# Loop mutations in a nanobody against Anosmin-1

The target was a fibronectin type-III domain of human Anosmin-1.

Target sequence: KPENLSASFIVQDVNITGHFSWKMAKANLYQPMTGFQVTWAEVTTESRQNSLPNSIISQSQILPSDHYVLTVPNLRPSTLYRLEVQVLTPGGEGPATIKTFRTPELPPS

Starting nanobody, numbered sequentially like the target: QLQLVESGGGLVQAGGSMRLSCAASRNVSNIRMGWHRQAPGKQRELVAKILQSITYYADSVKGRFTISRDNTKNTVYLQMNSLKVEDTAVYYCAARVFGGEPGYWGQGTQVTVSS

Folding the sequences together gives this model.
Amino acid sequence: KPENLSASFIVQDVNITGHFSWKMAKANLYQPMTGFQVTWAEVTTESRQNSLPNSIISQSQILPSDHYVLTVPNLRPSTLYRLEVQVLTPGGEGPATIKTFRTPELPPS
Amino acid sequence: QLQLVESGGGLVQAGGSMRLSCAASRNVSNIRMGWHRQAPGKQRELVAKILQSITYYADSVKGRFTISRDNTKNTVYLQMNSLKVEDTAVYYCAARVFGGEPGYWGQGTQVTVSS
């Protein structure tokens, strides 16, 4: 499963861009893997439940198997985001890692 | 809140075809959607799922069932061909945002396949 899921944020004016990265253990690199499915959504709690509050819409992106980073533009400030990185295999969905990140505050105008 | 409403179930003879529809109350283009079924006395099982253009099927239905979606109508379909008596079940539309069990379920639609 993906390991060391981490985030850094770049703030430019009113825009926040998140750079998310992960790793795979060497043992997992010998398994057939076709890519990653990355899903993220704004959440109201750090709970790891698989449902969302009524007002939250998720987004997903599929990445090739040699991609270990995701850049997400236009994130809201001071906001919790849950991010899931799931391995994809020829047989279907593989193991996943979920982590919650809070975006920084915008500087005072 | 996401609401899912299934339709299209009913009675069909073995070897026949049927298409189920799942209407979503909001845009689900970025949500993992799927169909599950529960036969009497059995556990609910995954039948098919779709995210964007990538699909997965249970081995018992591969080659006979096709999942598809129409994002302009917020609707997911399950085309069922070459139906067998063992396909008799209540079919549920489900949505999952994160891994694990689906977080949103429809009320189900009955499919009965007669010999």

All structures and binding effects here were computed and would need confirmation by experiment.

## CDR1 and the other binding loops

The first candidate, R32N/I54L/Y56W/G99E, altered all three CDRs of the starting nanobody, which had no reliable pose and hence no assignable contacts. Its predicted affinity appeared lower than that of the start, which remained the running best. No dependable interface emerged to explain why.

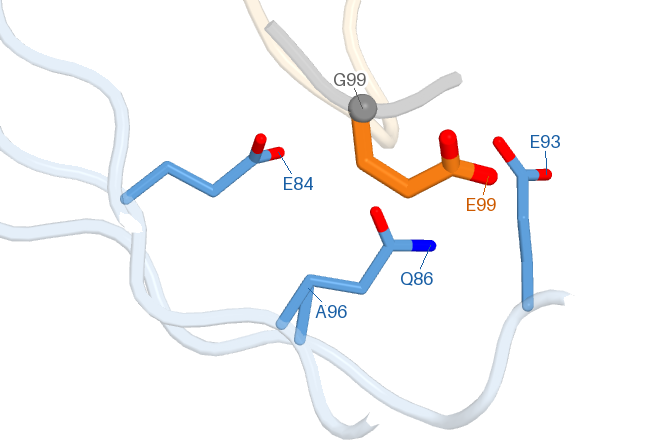
G99E near target E84, Q86 and E93, with the old side chain gray, the new one orange and target residues blue. Throughout, dashed lines are the polar contacts of just the one model drawn; a bond that most other predictions lack is treated as absent in the text.

N30Y/I31Y/R32L replaced consecutive CDR1 residues with aromatic and aliphatic ones. Introducing it brought a decline in predicted binding. The pose stayed uncertain, so the added bulk could not be linked to any contact.

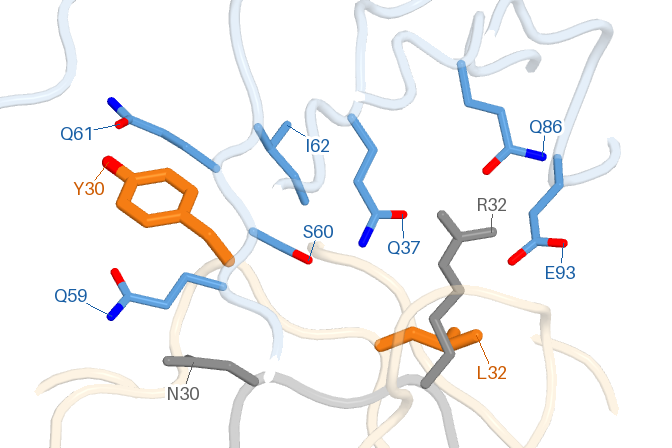
R32L and N30Y near target Q37, S60 and I62.

R26M/N30T/Y56T/F98Y removed a CDR1 charge and a CDR2 ring, and added a hydroxyl in CDR3. With it in place, predicted binding fell, again without a trustworthy structure to suggest a cause.

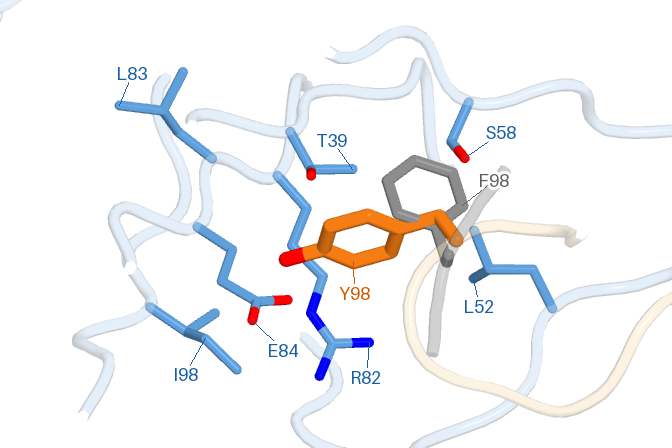
F98Y near target T39, R82 and E84, with the old binder laid onto the new pose.

I31V/R32L/I54V shortened two isoleucines and replaced an arginine with leucine. When these mutations were made, modelled binding stayed about the same. The nanobody still could not be placed reliably, and the mutations were dropped.

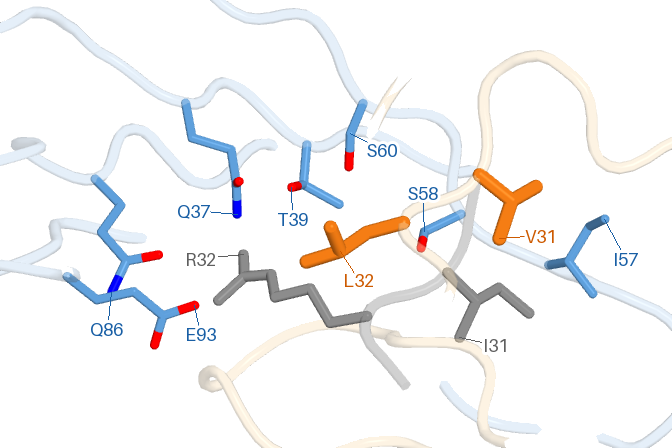
R32L and I31V near target Q37, I57 and S60.

R32S/L51V/R96N/F98N put smaller side chains into every CDR. The computed verdict was a loss. Useful contact surface may have been removed, but no settled pose supported that inference.

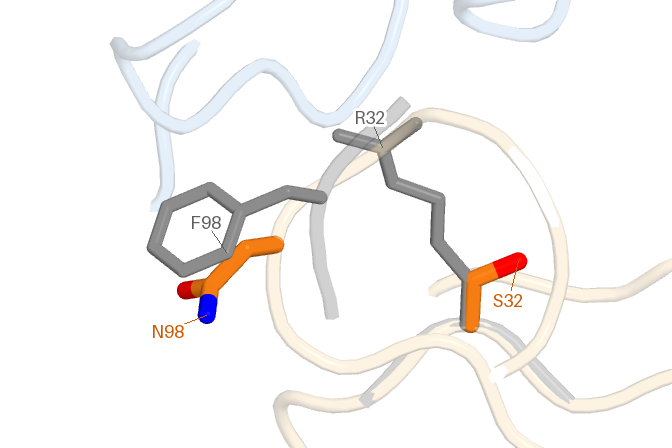
F98N and R32S, with the old binder laid onto the new pose and no target residue close enough to draw.

R32N/Y56F/G103A removed a charge and a hydroxyl and added a methyl group. Applied to the start, it was predicted to be roughly neutral and was not kept. The binding mode remained undefined.

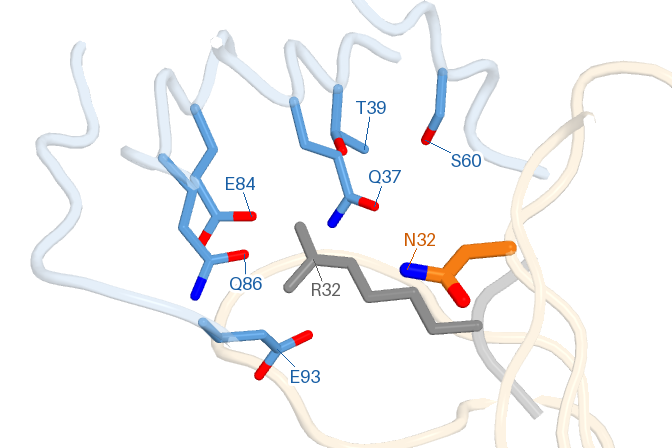
R32N near target Q37, E84 and E93.

## CDR3 and its neighbours

K49H/Y56T/E101Y changed two CDR2 residues and made a CDR3 acid aromatic. Its computed affinity seemed lower than that of the running best. Without reliable contacts, the cause was unclear.

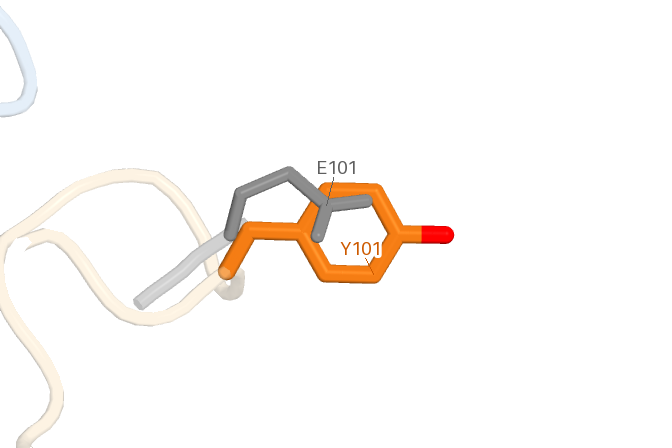
E101Y, with the old binder laid onto the new pose and no target residue close enough to draw.

F98E/E101D/G103I was confined to CDR3. Introducing it weakened predicted binding, and the pose remained unresolved. Trading a ring for an acid may have been costly, but that change was not isolated.

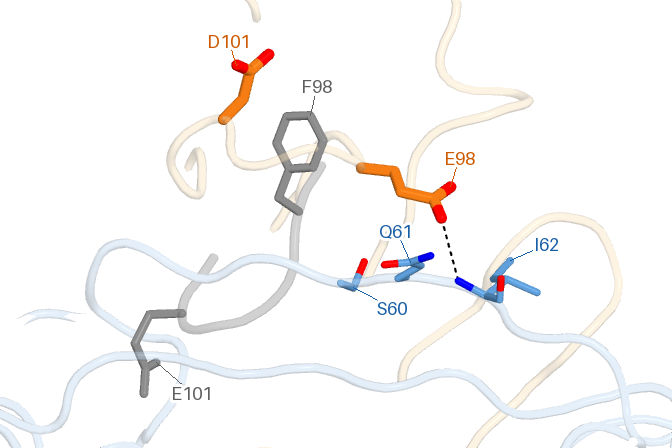
F98E and E101D near target S60, Q61 and I62, with the old binder laid onto the new pose.

R32K/Y56F/G100N combined two conservative mutations with a new CDR3 amide. With these in place, predicted binding stayed about level. No clear interface formed, and the start was retained.

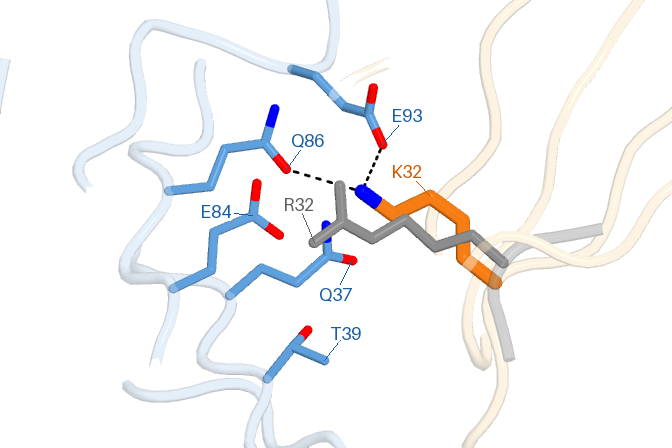
R32K near target Q37, E84 and E93.

I31V/R32K/Y56R/G99H changed residues in all three loops, none with an established contact. When it was made, predicted binding went up, and it became the running best. A defined pose appeared: binder V31 lay against target I56, and binder K32 formed a salt bridge with target E84. Binder R56 hydrogen-bonded to the target E93 backbone, and the backbone of binder H99 to target E84. I31V and R32K had each appeared in neutral candidates, suggesting that Y56R, G99H or the combination mattered.

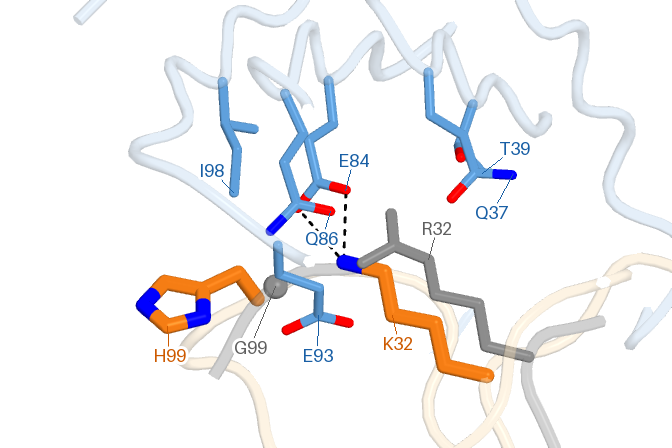
R32K and G99H near target Q37, E84 and I98.

I54V/R96F/G100N shortened binder I54, which rested on target L88 and G92, and replaced two residues without persistent contacts. The computed verdict was a gain, and the mutations were carried forward. In a shifted pose, binder V54 met target I62, the binder F96 backbone hydrogen-bonded to target S58, and binder N100 bonded to target Q37, Q86 and E93.

Elsewhere, binder L2 reached target I57, and binder K32 bonded to target Q37. Binder N30 exchanged contacts with target S58 and Q59 for a main-chain hydrogen bond with target S60. An amide both donates and accepts hydrogen bonds, which plausibly suited binder N100 to its polar partners, although an earlier candidate containing G100N had brought no gain.

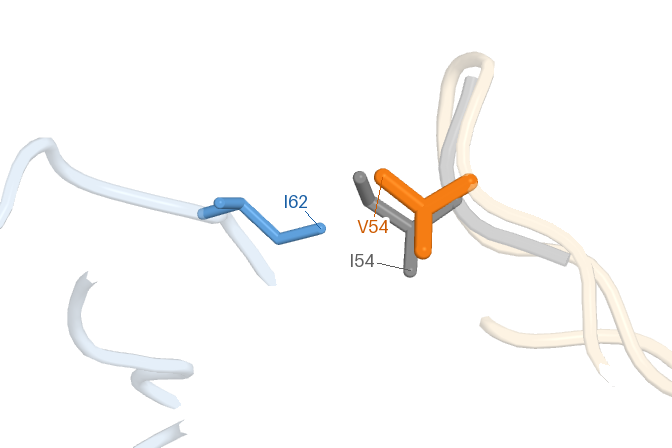
I54V beside target I62, with the old binder laid onto the new pose.

## The target's L52–S58 loop and adjoining strands

R26M/N27V replaced binder R26, hydrogen-bonded to the target S55 backbone, and binder N27, which grazed target I57. The pair was predicted to be about neutral and was not kept. Binder M26 and V27 only brushed the same partners, and binder R56 lost a bond to the target G91 backbone. Neither hydrogen bond seemed essential in this setting.

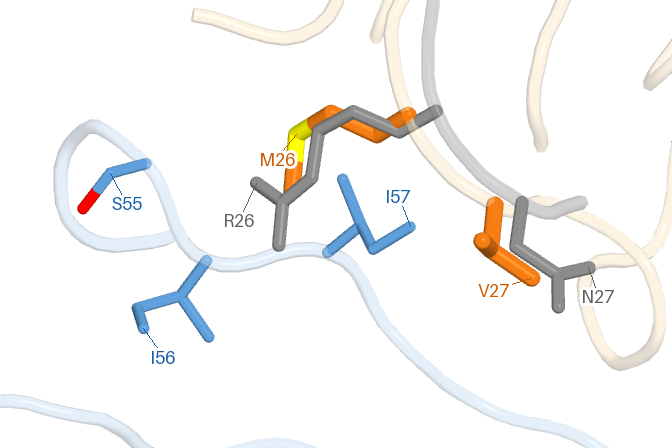
R26M and N27V near target S55, I56 and I57.

R26S/Q52T/H99S/N100H altered binder R26 and Q52, which bonded to the backbones of target S55 and I62, respectively. Binder H99 had contacted target E84 and I98, and binder N100 target Q37, Q86 and E93. Predicted affinity appeared far lower than that of the running best. The pose became unreliable, perhaps because several polar anchors changed together.

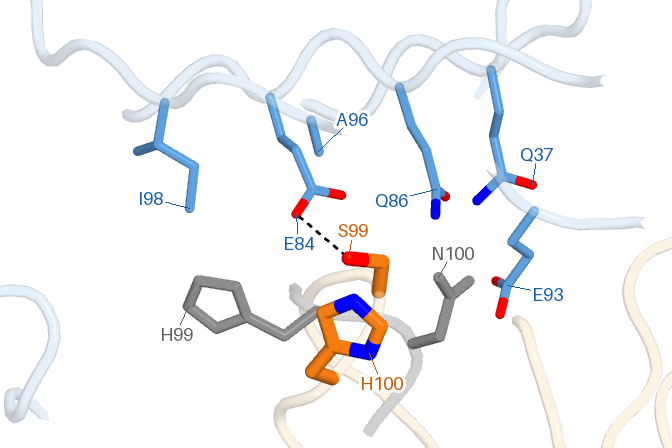
H99S and N100H near target Q37, E84, Q86 and E93.

Q52T/R56N/H99R/Y104R again changed binder Q52 and H99. It also replaced binder R56, bonded to the target G91 backbone, and binder Y104, which bonded to the target I56 backbone and rested on target I57. Introducing it produced a steep decline in predicted binding. Binder T52 and N56 made only glancing contacts, whereas R99 preserved the histidine's. Binder R104 traded the tyrosine's contacts for a bond to target N54. Binder K32 and N100 lost their bonds to target Q37, and N100 also that to target Q86, suggesting disruption beyond the mutated sites.

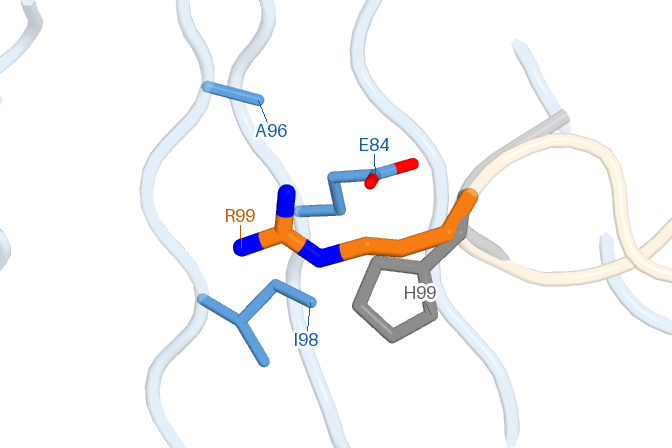
H99R near target E84, A96 and I98.

V97G/G103E removed a binder valine lying against target L52 and replaced a glycine with no lasting contact. With both in place, predicted binding rose, giving a new running best. Binder G97 merely skimmed target T39 and S58, while binder E103 took over the packing against target L52 and hydrogen-bonded to the backbone and side chain of target S58. Binder R26 gained packing against target I57, as did binder L51 and Q52 against target Q61, although binder R56 lost its bond to target G91. Removing the valine may have made room for the glutamate.

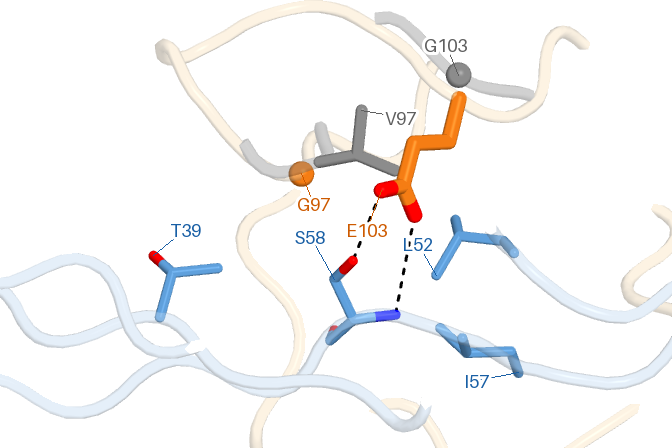
G103E and V97G near target T39, L52 and S58.

V31I/R56Y/H99G/E103G restored starting residues. Binder V31 had rested on target I57, and binder R56 had brushed target G91 and G92. Binder H99 had engaged target E84 and I98, and binder E103 target L52 and S58. When these reversions were made, predicted binding went down sharply. Binder I31 still met target I57, and binder G99 kept the backbone bond to target E84, but binder Y56 lacked stable contacts and binder G103 only grazed target N54. Binder F96 regained its bond to target S58, while binder R26 lost its bond to target S55, and binder K32 and N100 theirs to target Q37. Removing the histidine and glutamate side chains plausibly contributed.

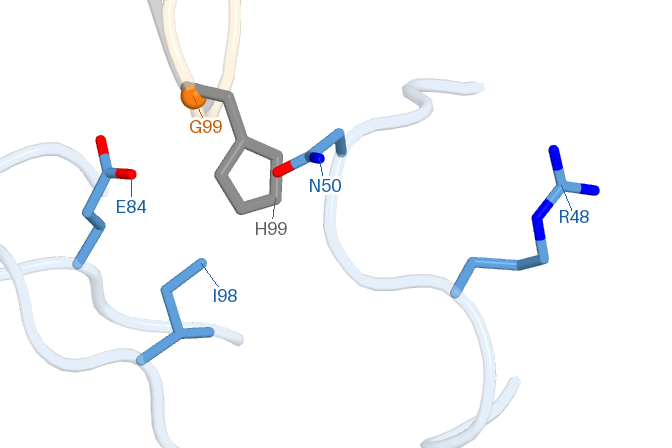
H99G near target R48, E84 and I98.

## The target's strand face around Q37 and T39

L51S/F98S replaced binder L51, nestled against target Q37, S60, Q61 and I62, and binder F98, which covered target T39, W40, A41, R82 and E84. The computed verdict was a large loss. No dependable pose remained, probably because small, polar serines could not supply the same packing, though neither mutation was tested alone.

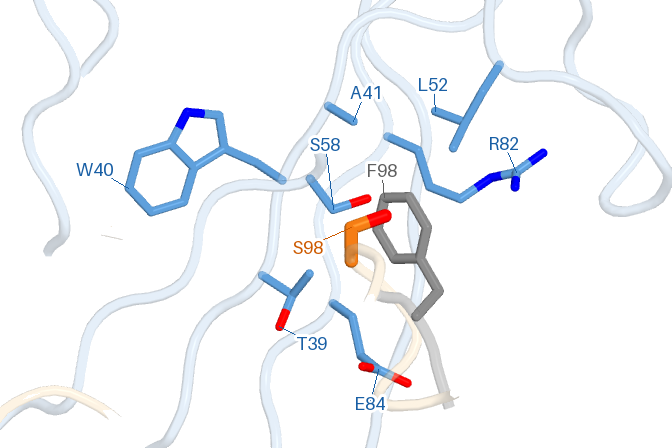
F98S near target T39, W40, A41 and R82, with the variant laid onto the earlier design's pose.

R26I/N100H changed binder R26, which contacted target S55 and I57, and binder N100, bonded to target Q37, Q86 and E93. Applied to the running best, it was predicted to be strongly detrimental. Binder I26 only brushed target I57, and binder Q52 lost its packing against target Q61. Yet binder H100 kept the asparagine's hydrogen bonds and added packing against target Q86 and E93. Since R26M had been tolerated earlier, the contacts did not readily explain so large a drop.

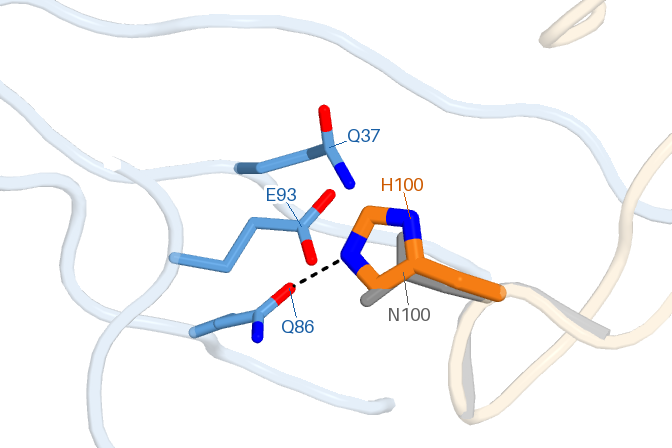
N100H near target Q37, Q86 and E93.

## The whole interface

The best design carried I31V/R32K/I54V/Y56R/R96F/V97G/G99H/G100N/G103E. It had a confidently modelled interface and was predicted to bind far better than the start.

Final sequence: QLQLVESGGGLVQAGGSMRLSCAASRNVSNVKMGWHRQAPGKQRELVAKILQSVTRYADSVKGRFTISRDNTKNTVYLQMNSLKVEDTAVYYCAAFGFHNEPEYWGQGTQVTVSS

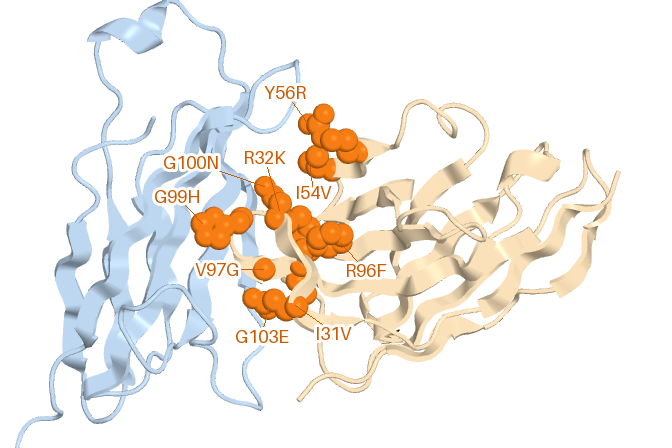
The final complex, with the target pale blue, the binder pale orange and side chains that differ from the start as orange spheres.

On the target's strands, the predictions favored hydrophobic packing beside a polar network. Aromatic binder F98 covered the patch around target T39, while aliphatic binder L51 and V54, with polar Q52, met target I62. Cationic binder K32 and K49 paired with target E93, and the small amide of binder N100 linked target Q37, Q86 and E93. Binder H99 rested on target I98 and bonded through its backbone to target E84.

Along the target's loop, they favored binder L2, R26, V31 and aromatic Y104 around target I57, and a glutamate at binder position 103, accompanied by glycine at 97, to engage target L52 and S58.

They disfavored serines at binder positions 51 and 98, the combined reversion of positions 31, 56, 99 and 103, and candidates containing Q52T or N100H. Every mutation was tested with others, so these preferences applied most securely to the combinations.